User: The target is a MerR family transcriptional regulator from Gammaproteobacteria.

Target sequence: MQSNTDLYQLNSHLISFTQICDCCELPATTLAEMLDYGVIAPSAMTITEHEALYEAECIQKVRKAARLCRDLEVNIAGAALALDLLDEINTLRERLLIVE

Starting nanobody, numbered sequentially along the chain: QVQLVESGGGSVQAGGSLRLSCAASGSLSSLYTMGWFRQAPGKEREGVAALYTGDGSTYYANSVKGRFTVSLDNAKNTVYLQMNSLKPEDTALYYCAAQDQLTPFPFLKALYDYWGQGTQVTVSA

All structures and binding outcomes here come from computation rather than experiment.

Is p.Tyr112Lys, in CDR3, predicted to make this template less effective at binding the target?

Expert: Yes, it is predicted to be less effective. The binder's Tyr112 only grazes target Arg67, yet with lysine the complex cannot be modelled reliably. Losing the ring may unsettle the loop, or the positive charge may sit poorly near that arginine.

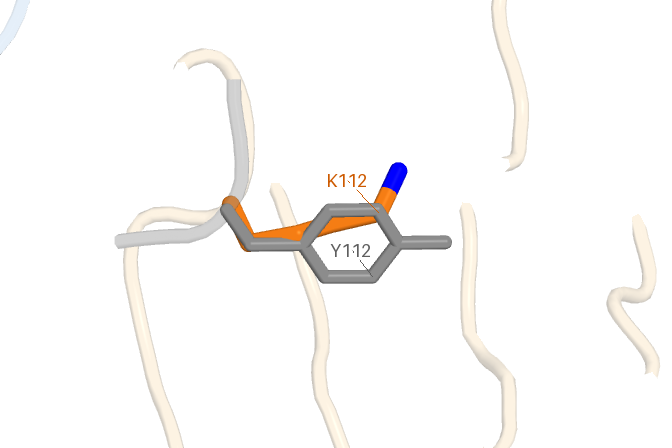
The p.Tyr112Lys site, with the old side chain gray and the new one orange; target residues, blue in close-ups, are too distant to appear here. Only one of the repeated predictions is pictured each time, with dashes for its possible hydrogen bonds; the text follows the consensus of the predictions, so the two can differ.

User: Is the p.Leu111Gln mutant, one position earlier, modelled as a worse binder than the template?

Expert: Yes, it is modelled as far worse. The binder's Leu111 rests against target Lys64 and Leu86, while the glutamine mutant finds no dependable placement. A polar amide is probably a poor partner for a leucine and the hydrocarbon stem of a lysine.

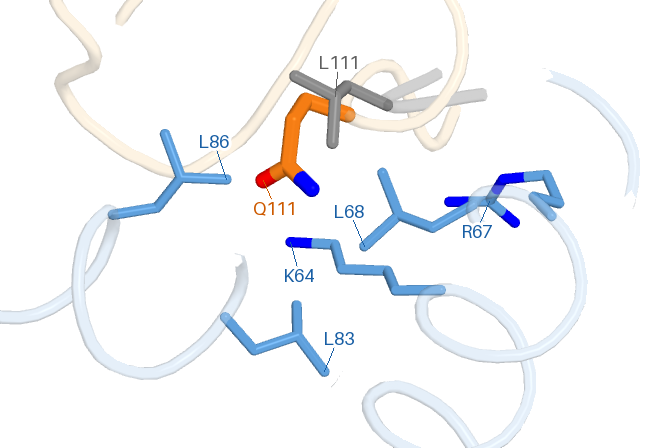
The p.Leu111Gln mutation with target Lys64, Arg67, Leu68, Leu83 and Leu86.

User: Would you expect p.Lys109Leu, also in CDR3, to loosen the binder's hold?

Expert: No, the predicted hold is about the same, and the template stays. The binder's Lys109 just brushes target Asp71, and leucine just brushes target Arg67 instead, so neither seems to contribute much.

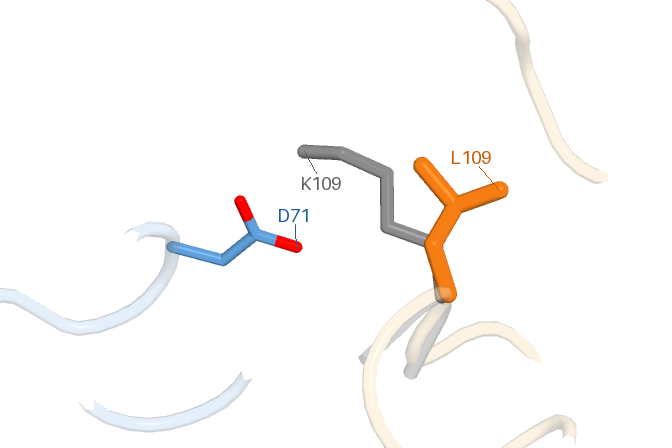
The p.Lys109Leu mutation beside target Asp71.

User: Does p.Tyr114His, at the end of CDR3, make modelled binding less effective?

Expert: No, it is predicted to be about equally effective, and it is not carried forward. The binder's Tyr114 has a glancing contact with target Gln60, whereas histidine has no consistent partner. The salt bridge from binder Asp100 to target Lys64 also disappears, which suggests that it is dispensable.

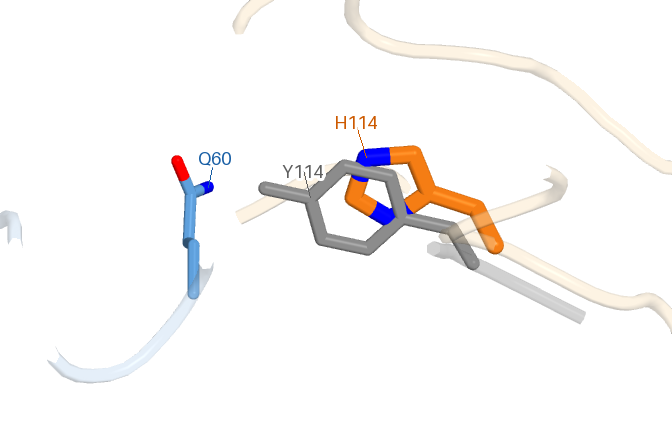
The p.Tyr114His mutation beside target Gln60.

User: Is the p.Leu111Asp mutant predicted to bind worse than the template?

Expert: Yes, the prediction is far worse. Where the binder's leucine nestles against target Lys64 and Leu86, aspartate leaves the whole binding arrangement uncertain. A nearby lysine might seem to invite an acid, but losing nonpolar contact and partly burying a charge probably outweigh any attraction.

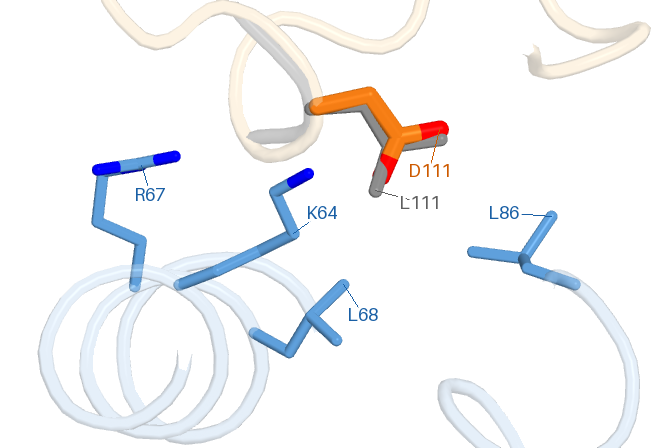
The p.Leu111Asp mutant laid onto the template's pose, with target Lys64, Arg67, Leu68 and Leu86.

User: Would you expect p.Lys109Ala to loosen the hold?

Expert: No, the computed hold is essentially unchanged, so lysine stays. A faint contact with target Asp71 again gives way to one with target Arg67. Since leucine and alanine are both tolerated, this template appears to need neither the charge nor the length of its Lys109.

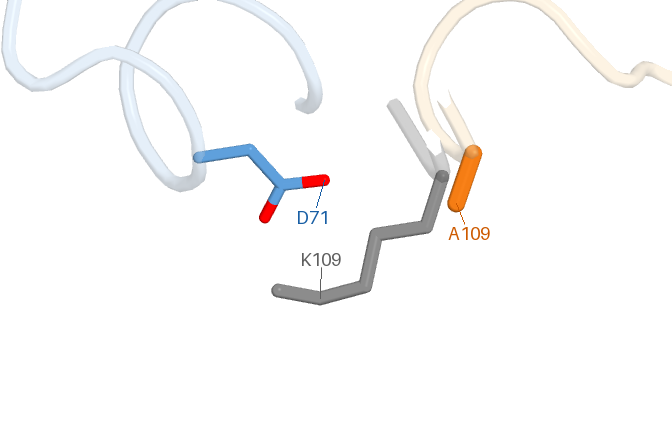
The p.Lys109Ala mutation beside target Asp71.

User: Does p.Tyr112Asp render the binder less effective in the predictions?

Expert: Yes, predicted binding is less effective. The binder's tyrosine lies at the edge of target Arg67, and with aspartate no trustworthy complex emerges. Both charges fare poorly here, so loss of the ring, perhaps a support for CDR3, is a likelier cause than repulsion.

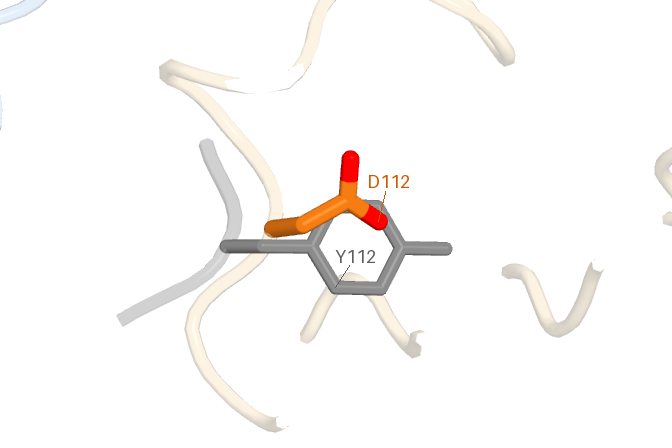
The p.Tyr112Asp site, with no target residue near enough to draw.

User: Is the p.Leu111Val mutant computed to be a worse binder than the template?

Expert: Yes, it is computed to be worse, though less severely than the glutamine and aspartate mutants. Its placement is also uncertain. Valine stays nonpolar but is shorter and branches nearer the backbone, so it may not reach target Lys64 and Leu86 as leucine does. Shape seems to matter alongside hydrophobicity.

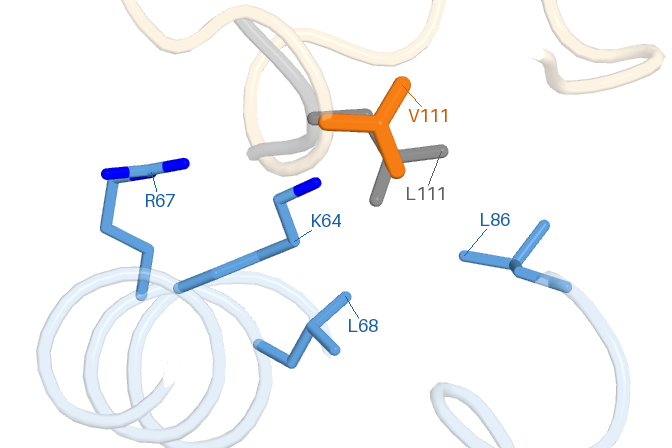
The p.Leu111Val mutation with target Lys64, Arg67, Leu68 and Leu86.

User: Would you expect p.Gln99Glu, near the start of CDR3, to loosen the hold?

Expert: No, it tightens the predicted hold, and this mutant becomes the template. The binder's Gln99 has no lasting target contact, but the similarly sized, negatively charged glutamate forms a salt bridge with target Lys64.

Other contacts shift too. Binder Asp100 loses its bridge to that lysine, and binder Gln101 loses its hydrogen bonds to target Lys64 and Asp87. Meanwhile, binder Leu31 settles against target Leu97, and binder Pro104 against target Leu86. The gain may reflect both the new charge pair and this added packing.

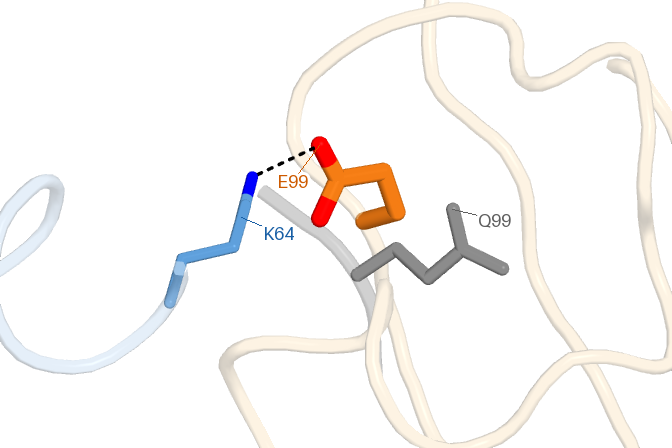
The p.Gln99Glu mutation beside target Lys64.

User: Does p.Leu31His, in CDR1, make predicted binding less effective?

Expert: No, it is predicted to be more effective, and the mutation joins the template. The binder's Leu31 lies against target Glu94 and Leu97. Histidine keeps those contacts and adds a hydrogen bond to Glu94, so a ring that can both pack and donate a hydrogen bond seems to suit this partly polar patch. Elsewhere, binder Tyr112 gains a backbone hydrogen bond with target Arg67.

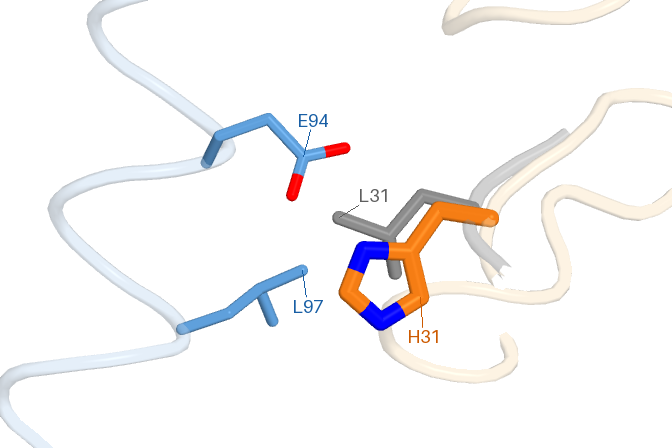
The p.Leu31His mutation with target Glu94 and Leu97.

User: Is the CDR3 mutant p.Leu102Tyr modelled as worse at binding than the template?

Expert: No, it is modelled as better, and it becomes the template. The binder's Leu102 leans on target Arg93 and has a backbone hydrogen bond with target Asn90. Tyrosine retains these, reaches target Ile89 and hydrogen-bonds to Arg93, which also gains a hydrogen bond from binder Ser57. The broader ring and its polar tip probably cover this stretch of helix more fully.

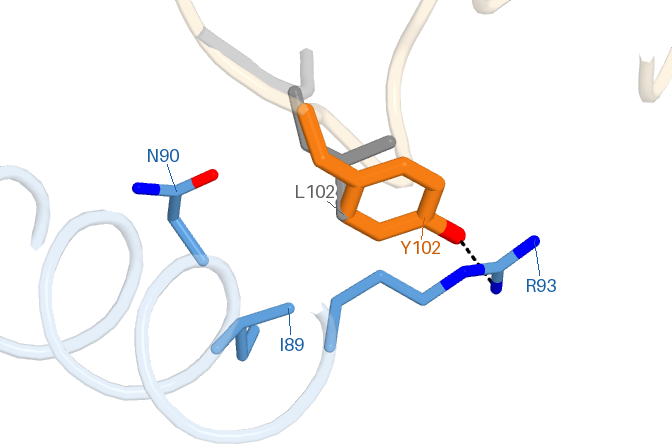
The p.Leu102Tyr mutation with target Ile89, Asn90 and Arg93.

User: Would you expect p.Asp55Phe, in CDR2, to loosen the hold?

Expert: Yes, the predicted hold loosens. The binder's Asp55 forms a salt bridge with target Arg93, whereas phenylalanine lies against target Leu96 and Leu97. Hydrogen bonds from binder Tyr52 to target Glu94 and from binder Ser57 to target Arg93 vanish as well. The new nonpolar contacts, including binder Leu111 against target Leu68, apparently cannot repay the loss of this polar network.

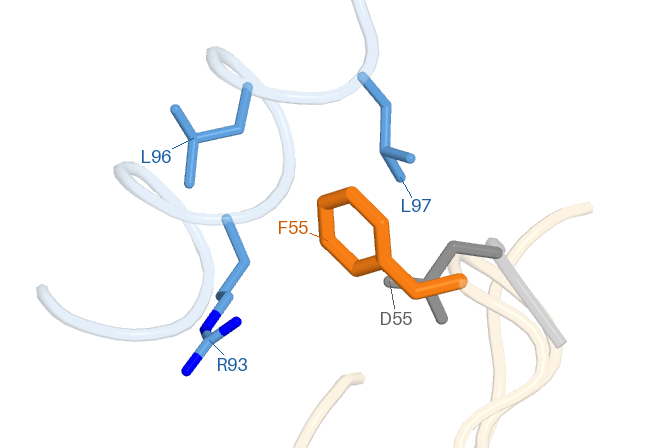
The p.Asp55Phe mutation with target Arg93, Leu96 and Leu97.

User: Is p.Tyr112Phe predicted to render the binder less effective?

Expert: No, it is predicted to be about equally effective, and the template keeps tyrosine. The backbone hydrogen bond with target Arg67 fades to a slight touch at little apparent cost. Taken with the lysine and aspartate mutants of the starting template, this suggests that the aromatic ring matters more than its hydroxyl.

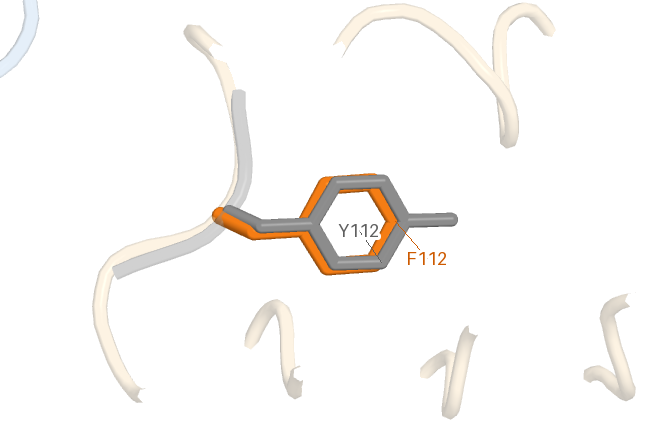
The p.Tyr112Phe site, with no target residue close enough to show.

User: Is the p.Pro104Ile mutant, in the middle of CDR3, expected to bind worse than the template?

Expert: Yes, it is expected to be worse. The binder's Pro104 fits against target Leu86 and Ile89, while isoleucine, although larger and hydrophobic, only skims them. Proline's ring restricts the backbone and may hold the loop in the shape this packing needs.

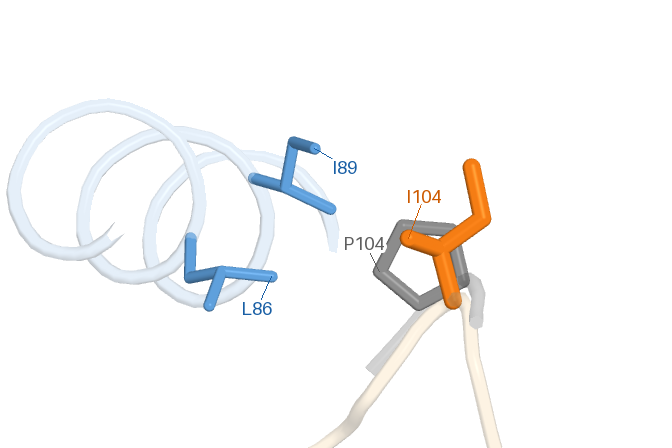
The p.Pro104Ile mutation with target Leu86 and Ile89.

User: Would you expect p.Tyr52His, in CDR2, to loosen the hold?

Expert: Yes, the modelled hold loosens. The binder's Tyr52 hydrogen-bonds to target Glu94 and rests on target Leu97, but histidine only grazes target Arg93, probably because it is too short to do the same. Binder His31 also loses its contacts with Glu94, and binder Ser57 its bond to Arg93. A new hydrogen bond from binder Gln101 to target Asn90 and packing of binder Leu111 against target Leu68 do not appear to compensate.

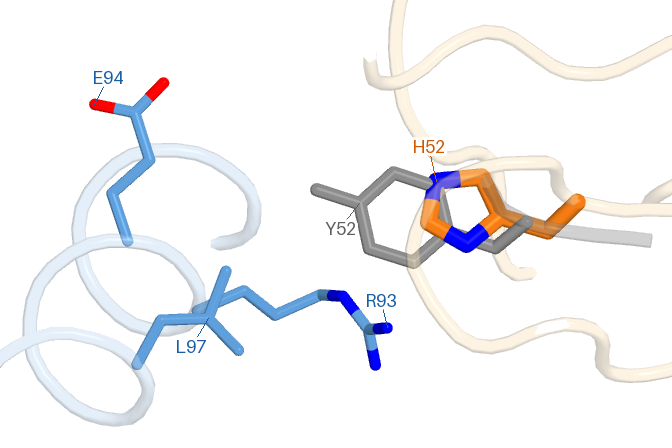
The p.Tyr52His mutation with target Arg93, Glu94 and Leu97.

User: Does p.Leu108Phe, in CDR3, make computed binding less effective?

Expert: Yes, it is computed to be less effective. The binder's Leu108 sits against target Leu72, which phenylalanine scarcely meets, and binder Ala110 loses its packing with target Leu68. The bulky, flat ring may fit poorly and displace this part of the loop.

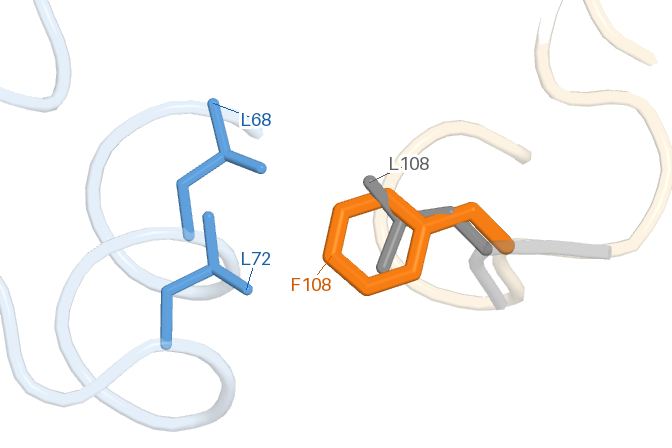
The p.Leu108Phe mutation with target Leu68 and Leu72.

User: Which design comes out best overall?

Expert: The template carrying p.Leu31His/p.Gln99Glu/p.Leu102Tyr, which is predicted to bind far better than the starting nanobody and has a confidently modelled interface.

Its sequence: QVQLVESGGGSVQAGGSLRLSCAASGSLSSHYTMGWFRQAPGKEREGVAALYTGDGSTYYANSVKGRFTVSLDNAKNTVYLQMNSLKPEDTALYYCAAEDQYTPFPFLKALYDYWGQGTQVTVSA

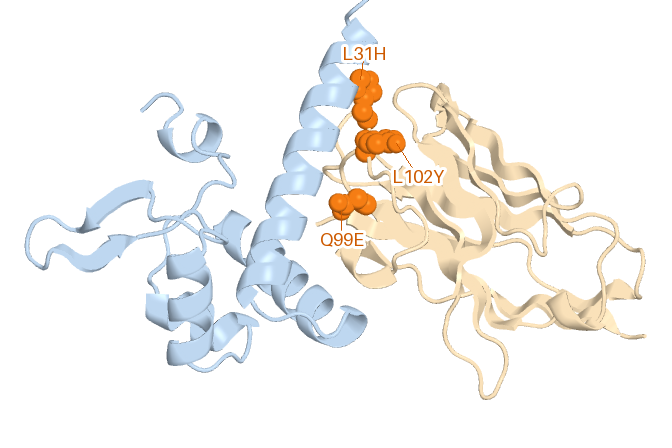
The whole final complex, with the target pale blue, the binder pale orange and the side chains of p.Leu31His/p.Gln99Glu/p.Leu102Tyr as orange spheres.

User: What does this target want from a binder?

Expert: The predictions favor a closely fitted nonpolar centre with polar partners on either side. In the centre, binder Pro104, Phe105, Leu108 and Leu111 together cover target Leu72, Leu86 and Ile89, while binder Ala110 meets target Arg67, Leu68 and Asp71.

On one side, they favor acids at binder positions 99 and 113, both pairing with target Lys64 and the latter also with Arg67, plus an aromatic ring at binder position 112. On the other, they favor rings that can hydrogen-bond: binder His31 and Tyr52 against target Glu94 and Leu97, and binder Tyr102 against target Arg93, joined there by binder Asp55 and Ser57. The roles of binder Ser57, Phe105, Ala110 and Asp113 rest on modelled contacts alone. Binder positions 109 and 114 tolerate the mutations tried in the starting template, although in the final design they pair with target Asp71 and Gln60, respectively.

In the binder, the predictions argue against polar or shorter side chains at 111, a charge replacing the ring at 112, a shorter ring at 52, and trading the salt bridge at 55 for nonpolar contact. They also discourage assuming that a larger hydrophobic residue packs better, since at 104 and 108 the smaller originals are preferred.